The target is a bacterial DUF5615 domain-containing protein.

Target sequence: MTERYLANENFPGEMVRQLRNQGNDVLYAAESLVGSSDQAILDTALSQDRVVLTFDRDFGELVFRHRTPPASGIVLFRPGALSPNALLSFLQDFFASNPTVRNFFTVASPGQFRQVSLSDRRDAPL

Starting binder: SFSEEEERFLLNFFKKLKEAKKNAKTEETRRRVDAVKDKMIDLMVDGGISEADMRELERMLREALQ

In silico complex, binder last:
């Protein structure tokens, strides 16, 4: 039940620590990819087989502009206006529900999420 | 999945939103533009965009920029 993530720069460091403690392989952009463009984040995630964790809505556009999956998965978190503690709880609840996020564009809000398959949207020729 | 016409609308509208956020003078305007982005992302996940949806997106953007 472990995964490979790329947590984008504004993703909370405490959540990264918790994910790592749970055995996940997390590349944290705030540690090693400071100032990278959204496209560079996607390129890195794809080359390293990682699911992107982000709050940046611009990743939605990037998903729909690409004809092939631009990463091994993307989770866009839309928490709304939450305190820091409530934000952390929202993230903890999402990961505790253990959703399948690989090969999906997932939009997560408090108490729910919705997904679209990256493969079905961008079928490659066989 | 989207028709070619729907896809063309969405890609063009993303450009409009990017320009709008880049040019926003206040945090309030930026938040309003983000709300329009959220609506558009929801429609993309739903897999369809009606002509009424297109009109609503354009209305929301005009209001965001007032």
């Amino acid at each position: 039940m472990t995964e490979r993530y790329l947590a984008n720069e504004n993703f909370p460091g405490e959540m990264v620590r918790q994910l790592r403690n749970q055995g996940n392989d997390v590349l944290y952009a705030a540690e090693s990819l400071v100032g990278s463009s959204d496209q560079a984040i996607l390129d890195t995630a794809l080359s390293q087989d990682r699911v992107v964790l982000t709050f940046d809505r611009d990743f939605g556009e990037l998903v729909f502009r690409h004809r092939t999956p631009p990463a091994s998965g993307i989770v866009l978190f839309r928490p709304g206006a939450l305190s820091p503690n409530a934000l952390l709880s929202f993230l903890q609840d999402f990961f505790a529900s253990n959703p399948t996020v690989r090969n999906f564009f997932t939009v997560a809000s408090p108490g729910q999420f919705r997904q679209v398959s990256l493969s079905d949207r961008r079928d490659a020729p066989l | 999945s989207f028709s070619e016409e729907e896809e063309r609308f969405l890609l063009n509208f993303f450009k409009k939103l990017k320009e709008a956020k880049k040019n926003a003078k206040t945090e309030e305007t930026r938040r309003r533009v983000d709300a329009v982005k959220d609506k558009m992302i929801d429609l993309m996940v739903d897999g369809g965009i009606s002509e009424a949806d297109m009109r609503e997106l354009e209305r929301m953007l005009r209001e965001a920029l007032q």

All structures and changes in binding here are computed predictions, not measurements.

The first design makes D42Q in the binder's second helix. With it in place, predicted binding is far weaker than for the starting sequence. D42 forms a salt bridge with the target's R78, and with Q42 the model cannot settle on a reliable binding arrangement. Glutamine can hydrogen bond but has no charge, so the likely cost is the lost attraction to that arginine. The starting sequence remains the template, the best design so far, on which each new one is built.

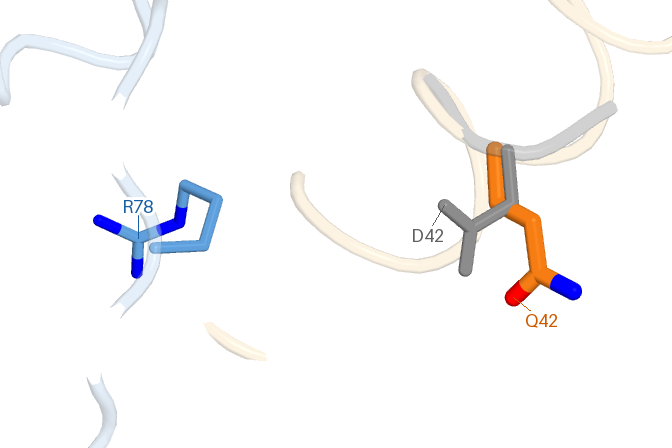
D42Q beside the target's R78, with the old side chain in gray, the new one in orange and target residues in blue. Each close-up shows one of several predicted models, with close polar atoms joined by dashes; the description keeps to bonds found in a majority of the models.

Next come L11D and D46Q together, and predicted binding goes down. L11, in the first helix, rests against the target's R65, whereas D11 only grazes F64 and R65. In the second helix, D46 has a salt bridge to the target's R114, which neutral Q46 hardly reaches. Either the lost packing or the lost charge pair could be responsible, and neither mutation is kept.

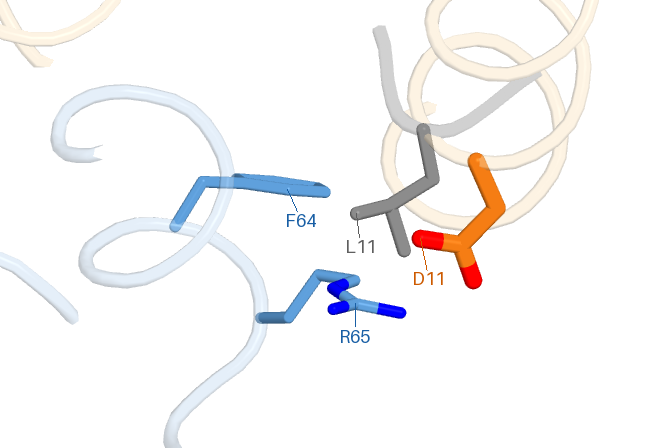
L11D with the target's F64 and R65.

Once K37N is made, the binder is expected to grip the target more tightly than the template does. K37, in the second helix, lies against the target's R57 and forms a salt bridge with D58. N37 gives up the bridge but stays against R57, and the binder's D42 gains packing with the target's R114. Plausibly, removing a positive charge beside R57 is worth more than the pairing with D58. This design becomes the template.

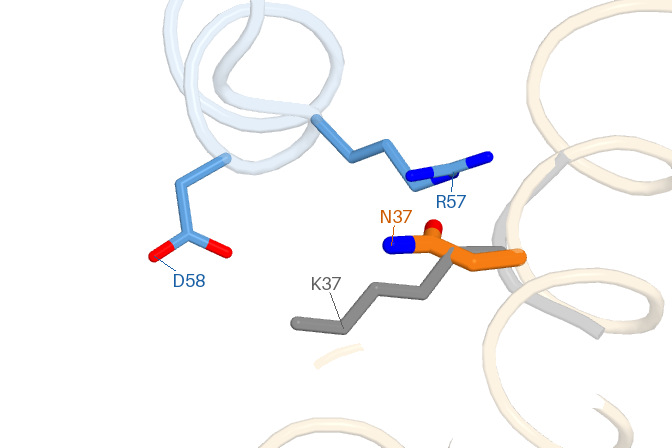
K37N with the target's R57 and D58.

With I41D and D42W in the second helix, modelled binding is far weaker than for the template. I41 normally sits against the target's R57, G60 and F105, while D42 now pairs with both R78 and R114 and hydrogen bonds to the R114 backbone. The double mutant has no dependable placement on the target. It puts a charge into a packed site and swaps an acid for a bulky ring, and either might be enough to cause this. Both are discarded.

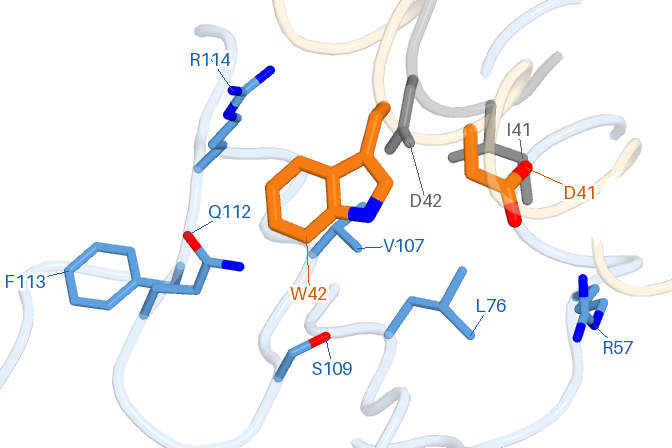
I41D and D42W with nearby target residues, including R57, L76, V107 and R114.

With K18R in the first helix, predicted binding stays put. Lysine and arginine both form a salt bridge with the target's E61, but arginine also brings its positive charge near the target's R65. Keeping the same pairing while adding a possible repulsion seems to offer no net benefit, so the template retains K18.

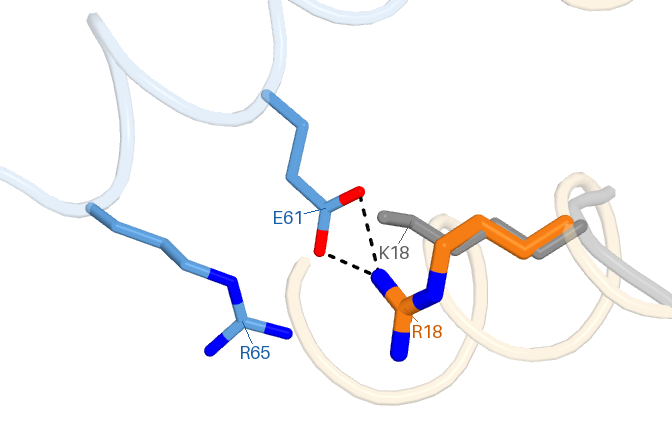
K18R with the target's E61 and R65.

Once M44H is made, the binder is predicted to hold the target more loosely. Both side chains at this second-helix position lie against the target's F64, so the contacts alone don't explain the drop. Histidine is more polar than methionine and may be a poorer partner for that phenyl ring. M44 stays.

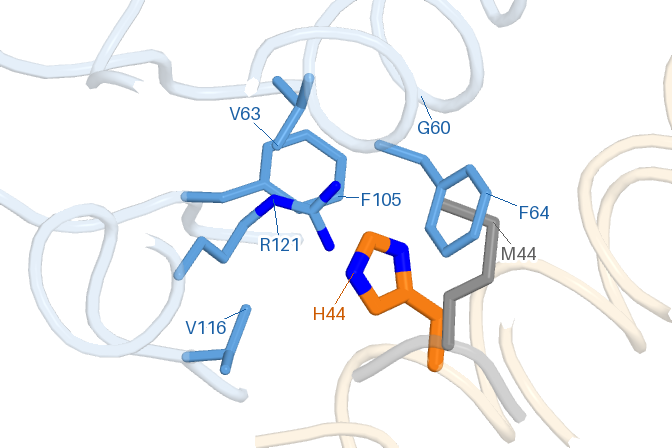
M44H with surrounding target residues, including V63, F64 and F105.

With S1N at the binder's N-terminus, computed binding is about the same as for the template. S1 only brushes the target's R122 and D123, and N1 makes no lasting contact. Exchanging these small polar residues at the fringe appears to matter little, and the template is unchanged.

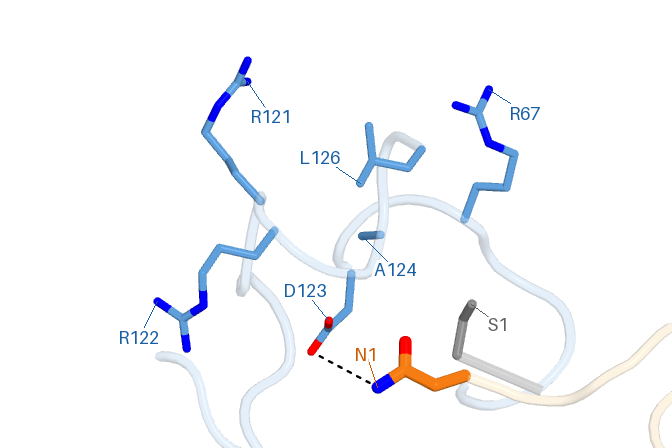
S1N with nearby target residues, including R121, R122 and D123.

The next design combines K18M and D46E, and predicted binding falls sharply. K18's salt bridge to the target's E61 disappears, leaving M18 just skimming D58. E46 keeps the bridge to the target's R114, though on a longer side chain. The whole binder shifts: I41 picks up the target's L76, but D42 loses its packing against R114 and V45 loses V116. The missing charge, the longer acid or both could drive that movement, and neither is carried forward.

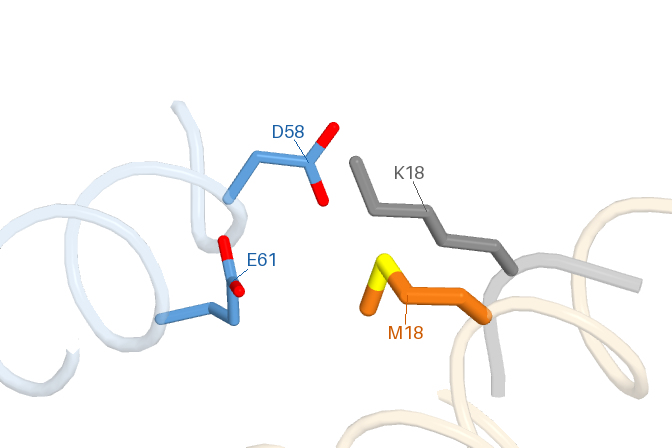
K18M with the target's D58 and E61.

Once N37Q and G48S are made, the model has the binder gripping more tightly than the template. N37 simply rests on the target's R57. Q37, one methylene longer, keeps that contact and adds hydrogen bonds to the R57 backbone and to D58. A neutral amide can thus engage D58 without bringing a positive charge back beside R57. Position 48, in the loop after the second helix, has no persistent target contact as glycine or serine. Q37 is the more obvious explanation, although an indirect effect of S48 can't be excluded. Both enter the template.

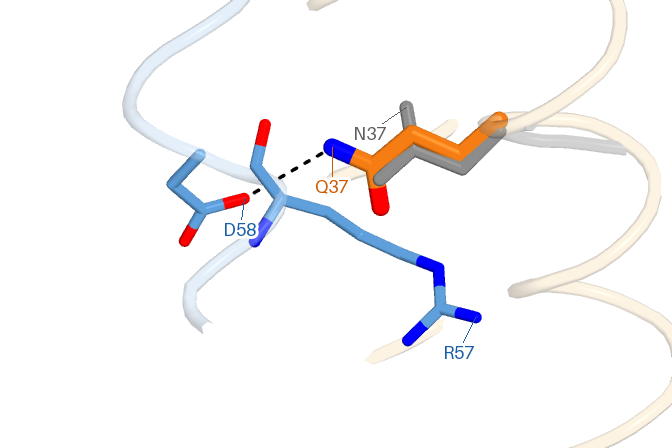
N37Q with the target's R57 and D58.

With K18R and E19Q in the first helix, predicted binding is about level with the template. R18 again keeps the salt bridge to the target's E61 while approaching the similarly charged R65. Neither E19 nor Q19 engages the target consistently, so the interface gains no new favorable contact. The pair is not kept.

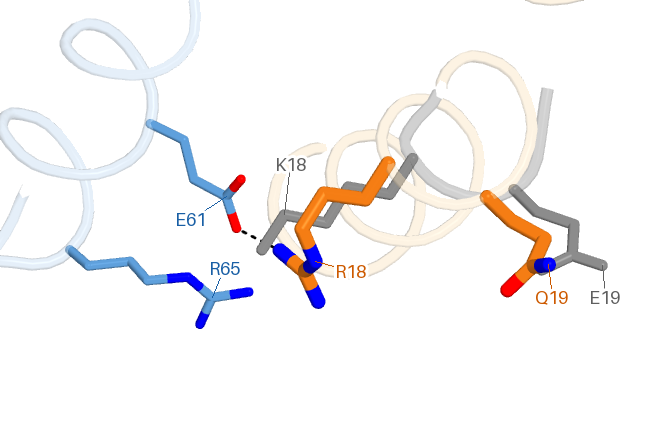
K18R and E19Q with the target's E61 and R65.

Pairing K15E with K18R leaves modelled binding essentially where it is. K15, also in the first helix, has no regular partner on the target. E15 gains a salt bridge to the target's R65 but sits near the negative E61, while R18 does the reverse, pairing with E61 and sitting near R65. With opposite charges so close together on the target, each attraction comes with a repulsion, and they may cancel. The template keeps both lysines.

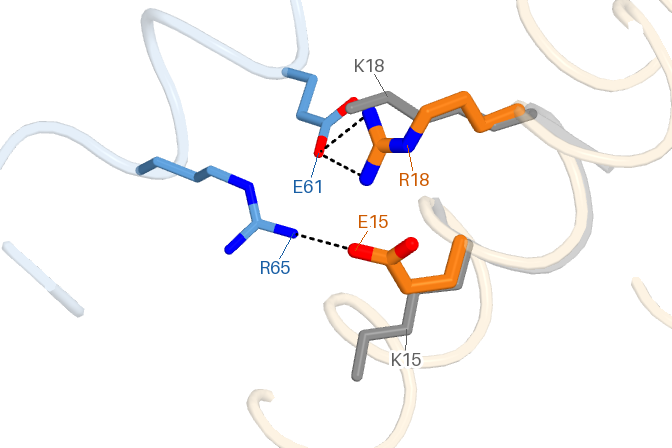
K15E and K18R with the target's E61 and R65.

Once L10I and G47Q are made, the binder is expected to hold on more tightly. In the first helix, I10 lies against the target's F64 just as L10 does. In the loop, G47 has no stable contact, whereas Q47 has a side chain that reaches the target's V116. The binder's I41 also gains packing with the target's G60, and M44 with F105. This suggests a snugger fit along the second helix, but the two mutations' contributions can't be separated. Both join the template.

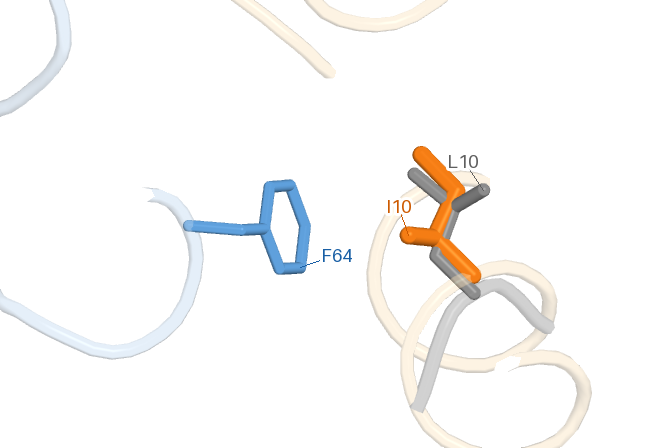
L10I with the target's F64.

With E4P and N23D in the first helix, predicted binding is about the same as for the template. Neither position keeps in contact with the target, before or after. Proline often disrupts helices but is more easily accommodated at their start, which may be why P4 is tolerated. Neither mutation is adopted.

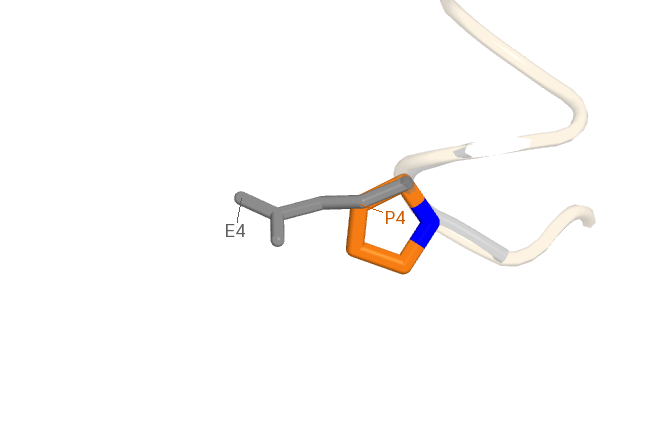
E4P, with no target residue close enough to be drawn.

With S1Y, predicted binding goes down. In this template S1 only brushes the target's R121, and Y1 makes a similarly faint contact with R122. Farther away, the binder's M44 loses its packing against the target's G60 and F105. The large ring may nudge the binder out of position in a way the smaller asparagine does not, though the local contacts don't show how. S1 stays.

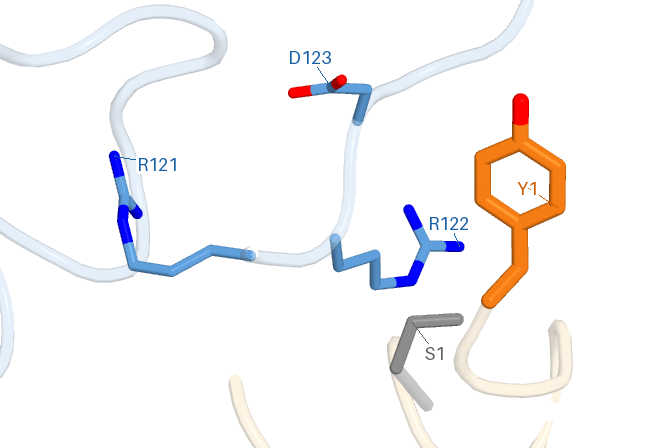
S1Y with the target's R121, R122 and D123.

Once F14N is made in the first helix, the computed grip is looser than the template's. F14 lies against the target's E61 and F64, but the smaller, polar N14 reaches only E61. The binder's F2, E7 and I10 all lose contact with F64 as well. F14 therefore seems to help seat this whole stretch of the binder around the target's aromatic ring, and it is retained.

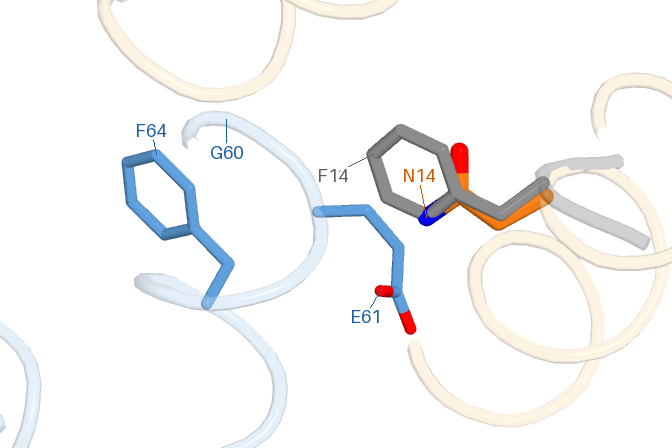
F14N with the target's G60, E61 and F64.

With K18R and M44W, predicted binding is about equal to the template's. K18 hardly touches the target's E61 in this template, and R18 restores the salt bridge, again close to R65. W44 keeps methionine's contacts with the target's G60, V63, F64 and F105 and adds V116. Elsewhere, the binder's F14 gains G60, but E7 loses F64 and I41 loses R57 and G60. The site appears to accept a large hydrophobic ring, with gains offset by losses among the neighbors. The template is unchanged.

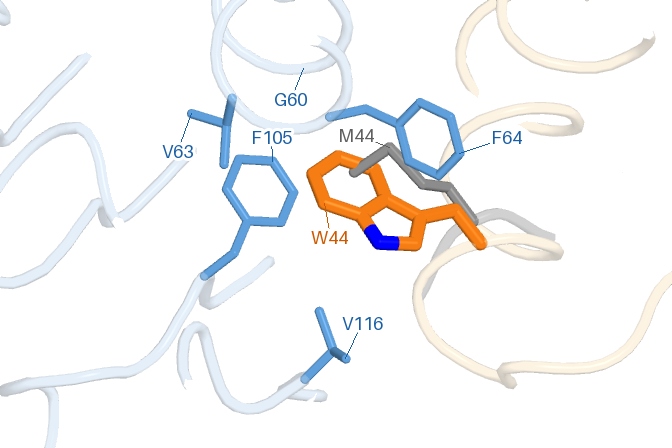
M44W with the target's G60, V63, F64, F105 and V116.

The best design overall carries L10I, K37Q, G47Q and G48S. It is predicted to bind far better than the starting binder, and the model is confident of its interface.

Final binder: SFSEEEERFILNFFKKLKEAKKNAKTEETRRRVDAVQDKMIDLMVDQSISEADMRELERMLREALQ

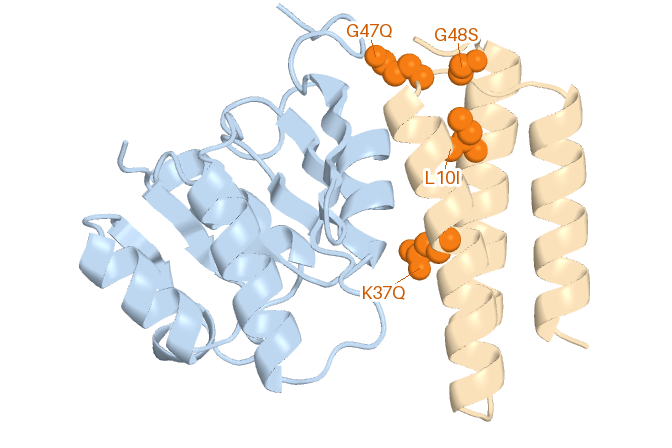
The final complex, with the target in pale blue, the binder in pale orange and the side chains that differ from the start as orange spheres.

Against this target, the predictions favor a binder with acids facing the arginines R57, R78 and R114. The binder's D34, D38, D42 and D46 fill that role, with the clearest evidence at 42, where even glutamine is very costly. At binder position 37, a neutral amide is favored over lysine, and the best design uses glutamine to hydrogen bond with both the target's R57 backbone and D58.

The predictions also favor hydrophobic packing beside those charges. The binder's F2, I10, L11 and F14 gather around the target's F64, while I41, M44 and V45 cover the surface that includes G60, V63, L76, F105 and V116, with Q47 at its edge. Position 14 prefers phenylalanine to asparagine, and 44 prefers methionine to histidine, with tryptophan tolerated alongside K18R. Lysine and arginine serve about equally at 18.

The things to avoid, going by the model, are losing the charge at 42, polar replacements at 14 or 44, and a bulky ring at position 1. Aspartate at 11 or 41, methionine at 18, and glutamine or glutamate at 46 are suspect too, though each appears only in a double mutant. Adding charges near the target's E61 and R65 brings no predicted gain.